The target is the proteinase inhibitor I42 chagasin domain-containing protein from Kribbella.

Target sequence: MSEGHRPAIRLTTSGEPVRIDLPESPTTGYRWQLEEGGDAVEVLGASFTQGPGGSGPTAGGGGTRTFRIGLLDPDGAELTFRLRRTATEEPLGTQLVVISSIDR

Starting minibinder sequence: SAEERRRELRENREEIRRRFEEVIRDNGLDIADFLKPAQFLEVVKLFFARNGLTREDSKLLRPELKELYRAIREELLANQ

Predicted starting complex, target first:
């Protein structure tokens, strides 16, 4: 499967924050950013954890960017994250995340 | 019309907040719990039901509801 065919991440919540983990190598200057769908959510936090293959002195630098997301719309959210170095450059990657609300 | 209702809600931000706070009070909810998005989401559902708002209306009100969540959250954090 080519790099441009990432499957959507599908999450459900009853209102609790969801966690989205995306691979990132921040020493390259590329960062995941939420670019579409943000009106339906609040980004409660973001953090980075170095991974085994990406933190060594000779490695290219890699790990996991974690976003904590709170759903604000009962109809759910469709989020698009893009991996960019600058706002005007083409992204290296795109990730669709679909959040659905479960209600009883 | 639906467009007219949506415009009226955008132009009445103070009314949206007042009605939202009435829902909180009338249901015995604790505003201190609104650091949790789940509590905010519950009130949004009740607010929509009381005002006859549809799922289509939620898309138009998203920016206002997000601003309301942020305002409530900031007030709660400032009082700690």
């Amino acid at each position: 499967m080519s790099e441009g065919h990432r499957p959507a991440i599908r999450l459900t919540t009853s209102g609790e924050p969801v966690r989205i983990d995306l691979p990132e190598s921040p020493t390259t200057g590329y960062r995941w950013q939420l670019e579409e769908g943000g009106d339906a959510v609040e980004v409660l936090g973001a953090s980075f954890t170095q991974g085994p293959g990406g933190s060594g002195p000779t490695a290219g630098g890699g790990g996991t960017r974690t976003f904590r997301i709170g759903l604000l719309d009962p109809d759910g959210a469709e989020l698009t994250f893009r991996l960019r170095r600058t706002a005007t450059e083409e992204p290296l990657g795109t990730q669709l995340v679909v959040i659905s609300s479960i209600d009883r | 019309s639906a467009e007219e209702r949506r415009r009226e809600l955008r132009e009445n931000r103070e009314e949206i907040r007042r009605r939202f706070e009435e829902v909180i009070r009338d249901n015995g909810l604790d505003i201190a719990d609104f650091l949790k998005p789940a509590q905010f989401l519950e009130v949004v559902k009740l607010f929509f039901a009381r005002n006859g708002l549809t799922r289509e209306d939620s898309k138009l009100l998203r920016p206002e509801l997000k601003e309301l969540y942020r305002a409530i959250r900031e007030e709660l954090l400032a009082n700690q």

All structures and effects on binding described here are computed, and should be read as plausible estimates rather than measurements.

Trial 1 combines L41K, S58T and R62H, and is predicted to destabilize the complex severely. In the starting design, binder L41 rests against the target's L72–P74 loop segment, while binder S58 only grazes D73 and D75. Binder R62 lies along target D39 and A40 and forms a salt bridge with D73. The variant cannot be placed reliably on the target. Putting a charge into a hydrophobic contact and removing a salt bridge are both plausible causes, but the mutations cannot be judged separately.

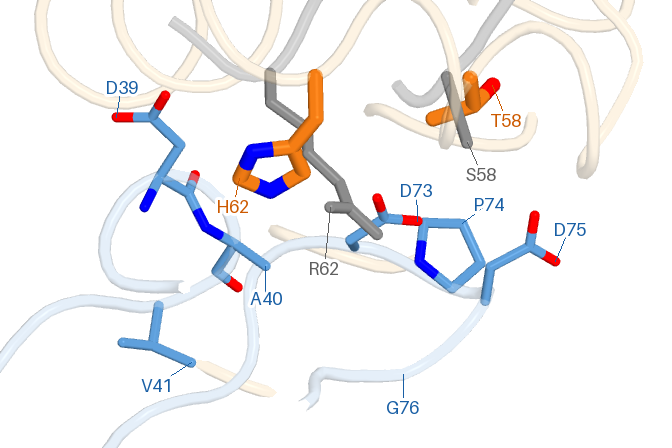
R62H and S58T laid onto the starting pose near target D39, A40 and D73–G76, with old side chains in gray, new ones in orange and target residues in blue. Each close-up shows one of several predicted models, with close polar atoms joined by dashes; the text follows the consensus of the predictions, so the two can differ.

Trial 2 introduces A38H, and computed binding goes down. Like the alanine, the histidine sits against target G15 and makes a backbone-to-backbone hydrogen bond with it. However, neighboring binder P37 loses contact with target G70, suggesting that the larger side chain displaces this end of helix 4.

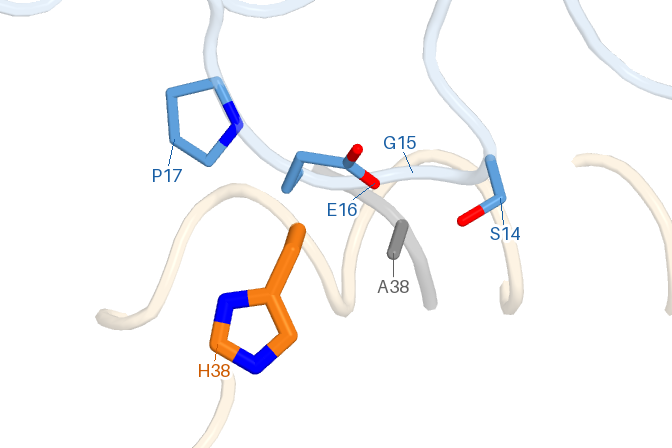
A38H beside the target's S14–P17 loop.

In trial 3, R70M is expected to reduce affinity. R70, on binder helix 5, forms a salt bridge with E42 on a target strand. Methionine is long and flexible but uncharged, so it cannot replace that interaction, and the variant has no well-defined binding mode.

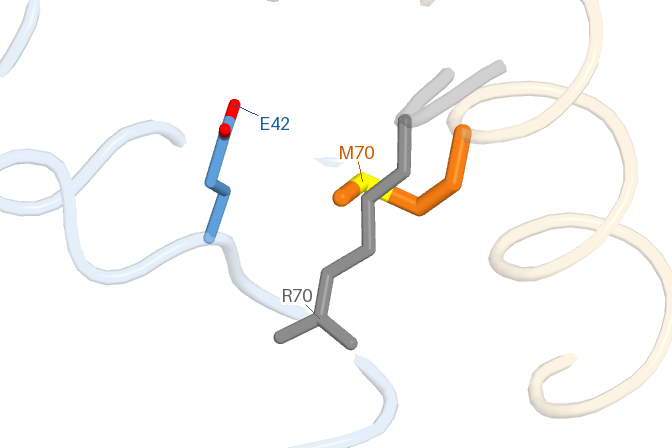
R70M with target E42.

Trial 4 tests R70K at the same position and is predicted to destabilize the complex. Although lysine keeps the positive charge, the pose is again uncertain. Pairing with target E42 may depend on arginine's longer reach or on its guanidinium group, which can donate hydrogen bonds to both carboxylate oxygens.

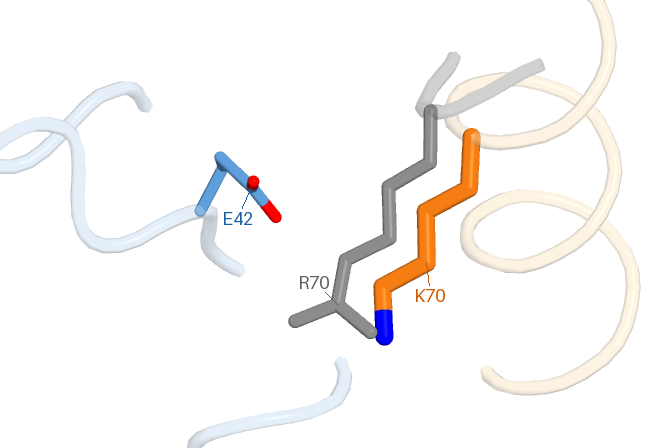
R70K with target E42.

With F40N in trial 5, computed binding falls sharply. The phenylalanine on binder helix 4 covers target L72, and with asparagine no dependable pose emerges. A small polar amide is a poor partner for leucine, and it may also weaken the helix that presents it.

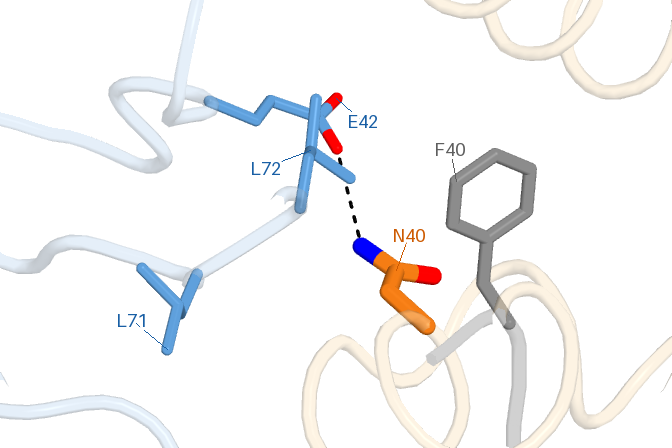
F40N near target E42, L71 and L72.

Trial 6, K45H, is expected to reduce affinity. Binder K45 lays its aliphatic chain against target P74 and extends its amino group to a salt bridge with D103. Histidine is shorter and mostly neutral, so it probably cannot serve both roles, and the variant's position on the target is unresolved.

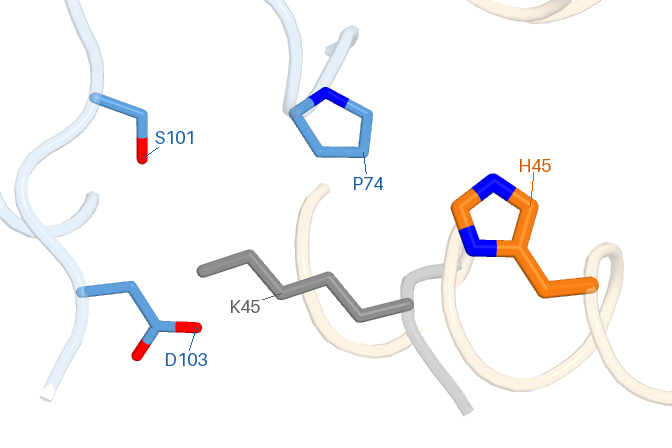
K45H laid onto the starting pose near target P74, S101 and D103.

Trial 7 makes P63K, which is predicted to stabilize the complex. The proline in binder helix 5 only brushes target D39, whereas the lysine settles against it. No salt bridge appears, but a positive side chain suits this acidic patch, and replacing proline may also favor the helix. P63K is carried forward, and this design becomes the incumbent.

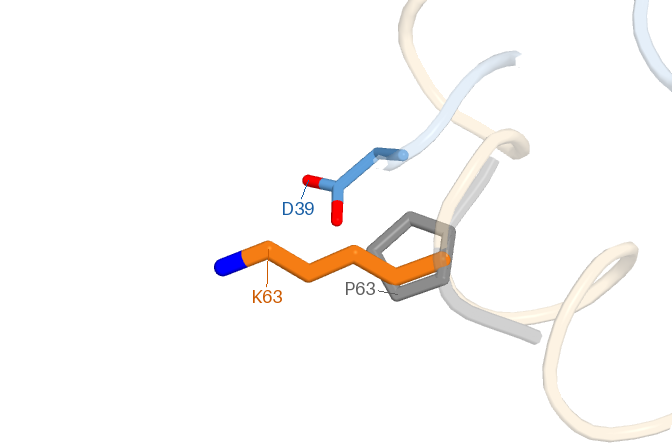
P63K beside target D39.

In trial 8, L41F is expected to reduce affinity greatly relative to the incumbent. Binder L41 contacts target L72, D73 and P74. The phenylalanine keeps L72 and P74, leaves D73 and spreads to G15, L71 and S101. Elsewhere, binder P37 separates from target G70, K45 loses its salt bridge to D103, and K63 leaves D39. In this sequence background, the ring seems to be accommodated at the expense of the surrounding interface.

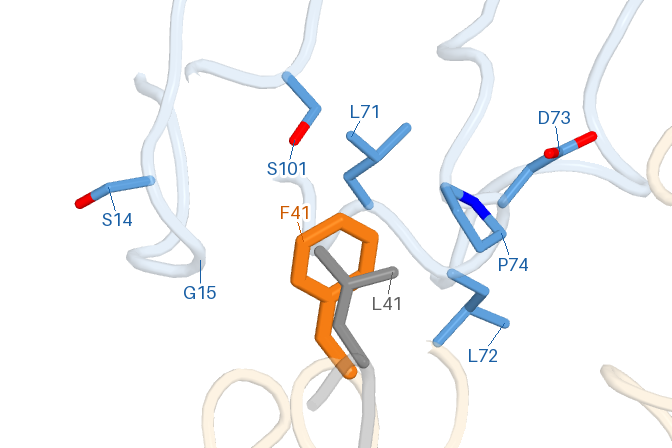
L41F among target G15, L71–P74 and S101.

Trial 9 substitutes K66R, and computed binding goes down steeply. K66, on binder helix 5, hydrogen bonds to the backbone of target G38 and V41 while lying against D39 and L72. Arginine retains all of this and adds a salt bridge to D39, so the contacts do not explain the result. One possibility is that the backbone site fits a compact amino group better than a broad guanidinium.

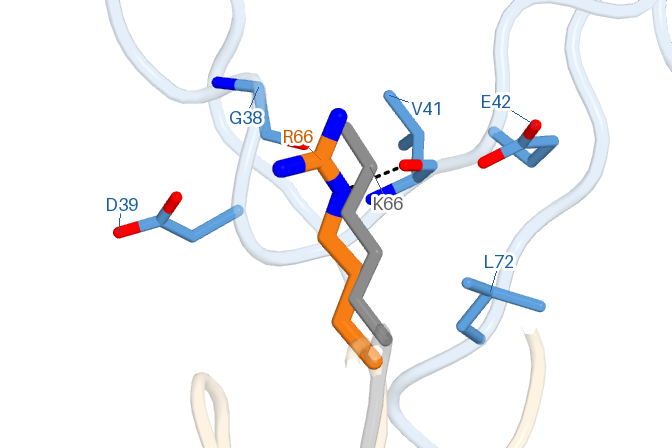
K66R near target G38, D39, V41 and L72.

For trial 10 the mutation is P37V, and it is expected to enhance affinity. The proline in binder helix 4 contacts target L44 and G70. Valine keeps G70 and exchanges L44 for P17, while binder K45 gains a hydrogen bond to target S101. The branched nonpolar side chain may seat the helix better between the G70 strand and the P17 loop. P37V joins P63K in the incumbent.

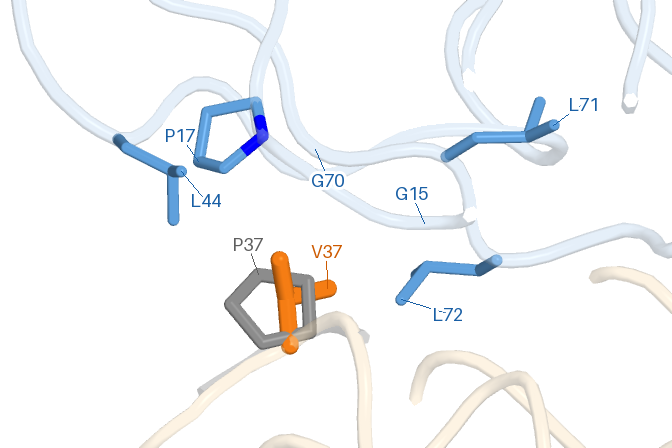
P37V near target P17, L44 and G70.

Trial 11 brings together L41F, K59M and R62N, and is predicted to destabilize the complex strongly. In the incumbent, binder L41 lies along target L71–P74, and K59 is at the fringe of D73 and D75. Binder R62 pairs with D73 and also hydrogen bonds to the backbone of G76. The variant yields no trustworthy pose. Removing positive charge opposite the acidic loop is a likely contributor, although no single mutation can be blamed.

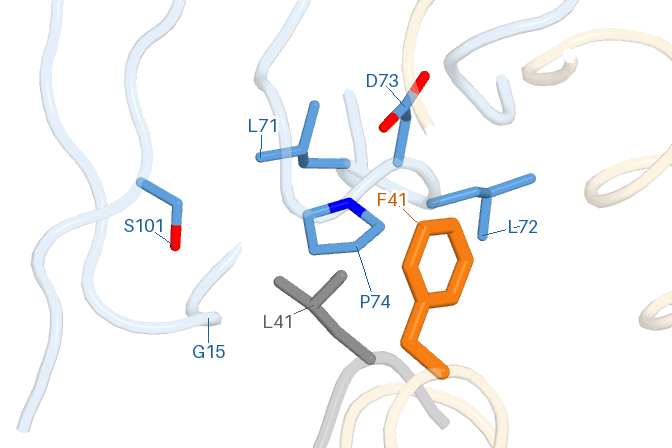
L41F laid onto the incumbent's pose near target G15, L71–P74 and S101.

In trial 12, F40M, K59N and R62T together lower computed binding by a wide margin. The binder gives up its aromatic ring on target L72 and the charges at positions 59 and 62 that face D73 and D75, and its placement becomes unreliable. This result, like trials 1 and 11, is consistent with a need for R62, but in each case other mutations accompany its loss.

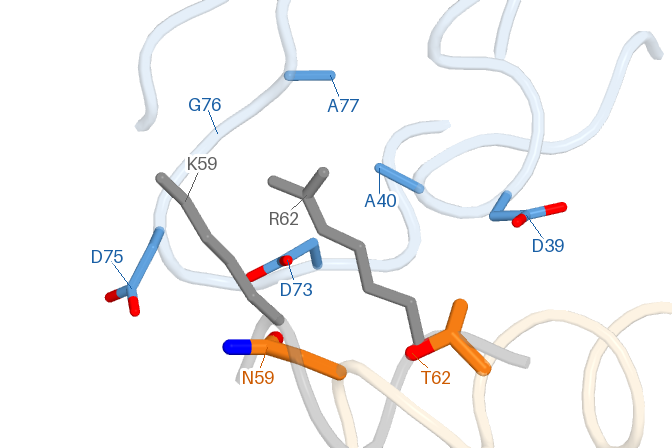
R62T and K59N near target D39, A40, D73 and D75.

Trial 13, K66S, is expected to reduce affinity drastically. No convincing pose remains. Serine is presumably too short to reach the backbone of target G38 and V41 or to cover D39 and L72. Taken with K66R, this suggests a site that needs both the length and the particular end group of lysine.

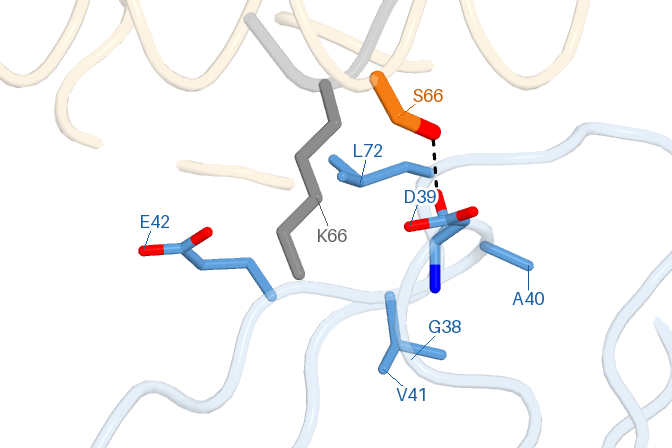
K66S near target G38–E42 and L72.

Trial 14 combines L41F, K59R and E64P, and is predicted to stabilize the complex. Binder F41 keeps the leucine's contacts with target L71–P74 and extends to G15 and S101. Binder R59 forms a salt bridge with target D75, which the lysine scarcely reached, while position 64 has no persistent target contact as either residue. Binder K66 also gains contact with target E42, and K45 loses its hydrogen bond to S101.

Unlike in trial 8, the ring now fits without costing the contact with target D73 or the salt bridge to D103. The difference could come from P37V, from the accompanying mutations or from both, so the gain cannot be assigned to one residue. All three mutations pass into the incumbent.

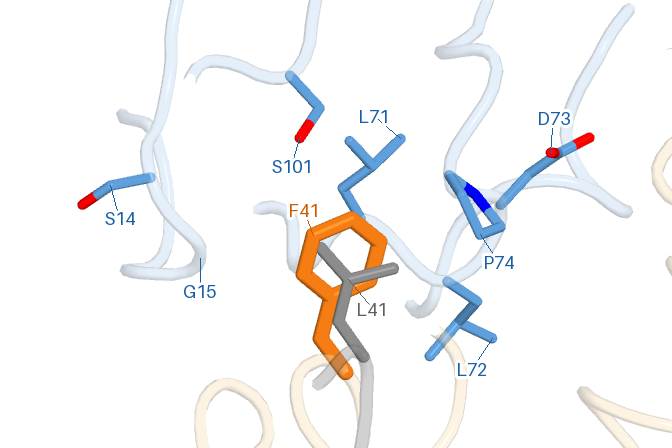
L41F with target S14, G15, L71–P74 and S101.

Trial 15 repeats K45H in the new incumbent, and computed binding drops markedly. The histidine makes only glancing contact with target P74 and forms no salt bridge to D103. Binder R62 also loses its hydrogen bond to the backbone of target G76. This supports the inference from trial 6 that position 45 needs both reach and charge.

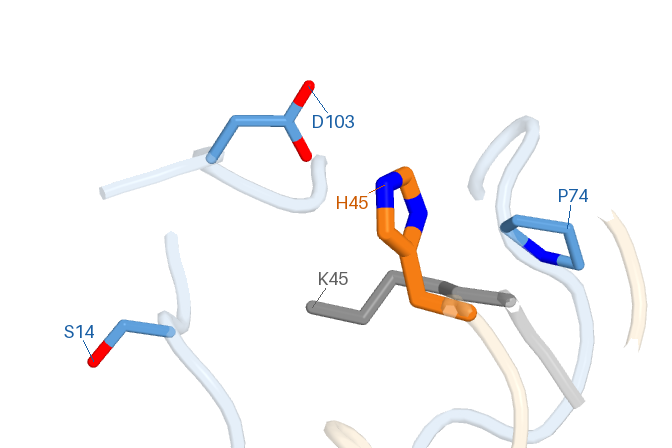
K45H near target S14, P74 and D103.

In trial 16, F48Y is predicted to destabilize the complex substantially. Both rings, presented by binder helix 4, rest on target P74, so the contacts offer no explanation. The added hydroxyl may be crowded, or shielded from water without a hydrogen-bonding partner.

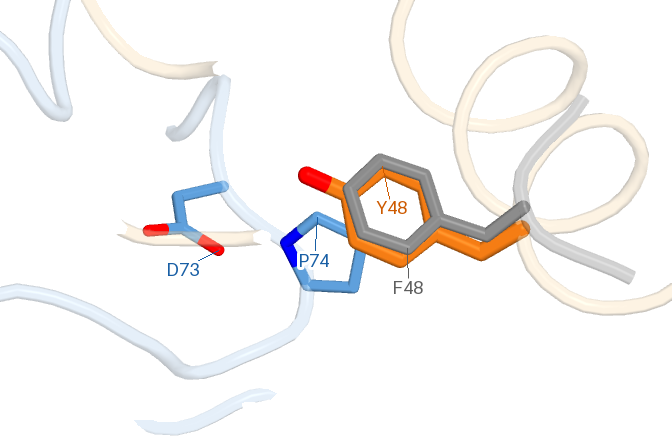
F48Y beside target D73 and P74.

With K45W, trial 17 is expected to reduce affinity heavily. Tryptophan could in principle stack on target P74, but it is bulky and has no charge to offer D103, and the variant finds no credible pose. As with histidine, an aromatic ring appears to be a poor substitute for the flexible, charged lysine.

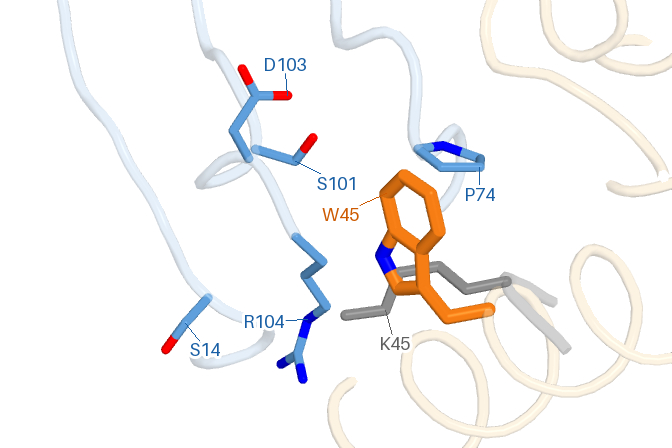
K45W near target P74, S101 and D103.

Trial 18 introduces A38R, F40L and R55E, and computed binding goes far down. In the incumbent, binder A38 sits close against target G15 and E16, F40 covers L72, and R55 forms a salt bridge with D75. The variant cannot be positioned with confidence. Crowding at position 38, a smaller hydrophobic surface at 40 and repulsion between E55 and target D75 could each contribute.

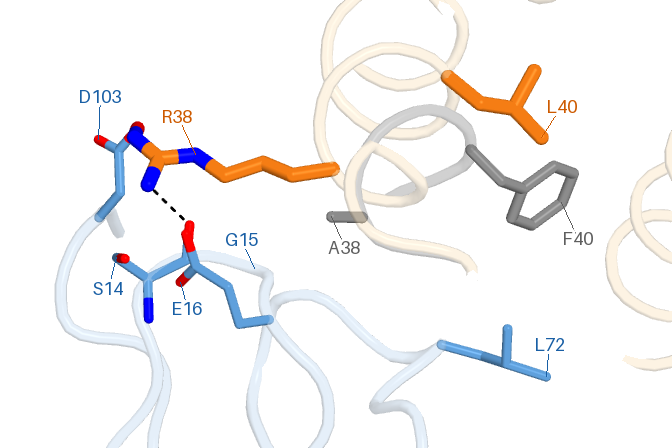
A38R and F40L near target S14–E16 and L72.

Trial 19 makes E42A on binder helix 4 and leaves computed binding essentially unchanged. Neither the glutamate nor the alanine holds a lasting contact with the target. The salt bridge between binder R59 and target D75 disappears, which suggests that it is not essential. The incumbent is retained.

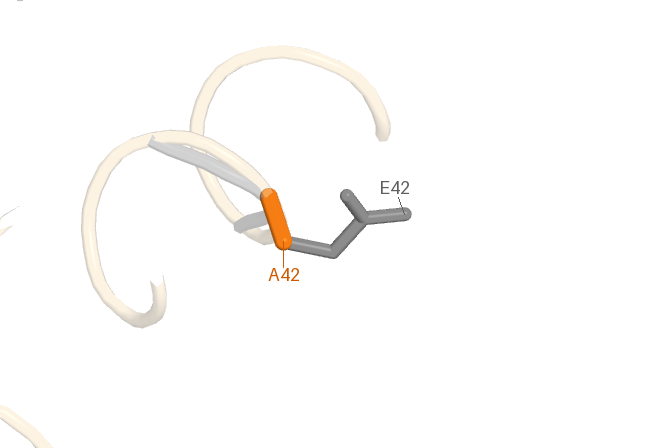
E42A on the binder, with no target residue close enough to be drawn.

The best design overall is that of trial 14, which carries P37V, L41F, K59R, P63K and E64P. It has a confidently modelled interface and is expected to have much higher affinity than the starting design.

Final sequence: SAEERRRELRENREEIRRRFEEVIRDNGLDIADFLKVAQFFEVVKLFFARNGLTREDSRLLRKPLKELYRAIREELLANQ

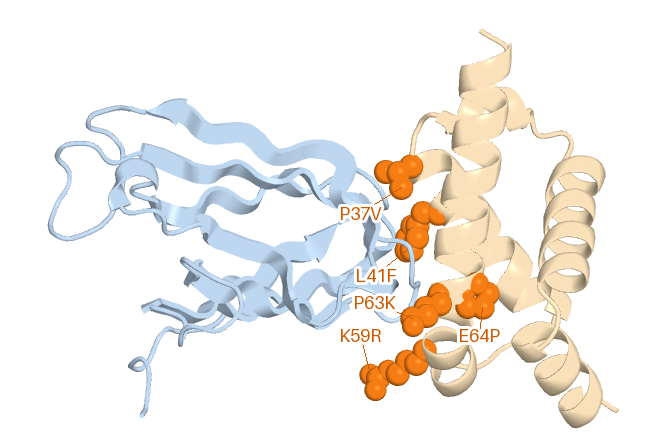
The final complex, with the target in pale blue, the binder in pale orange and the side chains that differ from the start as orange spheres.

Against this target, the predictions favor a nonpolar patch centered on L72 and P74, bordered by long, positively charged side chains. Binder helix 4 supplies most of the patch, with F40 on target L72, and F41, V44 and F48 on P74. Position 40 favors a hydrophobic ring, and position 48 prefers phenylalanine to tyrosine. At 41, phenylalanine is favored only in the company of other mutations. Near the target's G15–P17 loop, compact residues do best: valine at 37 and alanine at 38.

The charged border answers the target's acidic residues. Binder K45 reaches target D103, R55 and R59 meet D75, R62 pairs with D73, K63 lies against D39, and R70 pairs with E42, while K66 hydrogen bonds to the backbone of G38 and V41. Single mutations support lysine at 45, 63 and 66 and arginine at 70, whereas the evidence for arginine at 55, 59 and 62 comes from contacts and combined mutations.

The predictions disfavor removing these charges, placing an aromatic ring at 45, adding bulk at 38, and introducing polar groups at 40 or 48. They also warn against treating lysine and arginine as interchangeable at 66 and 70, or assuming that an added contact will raise computed affinity.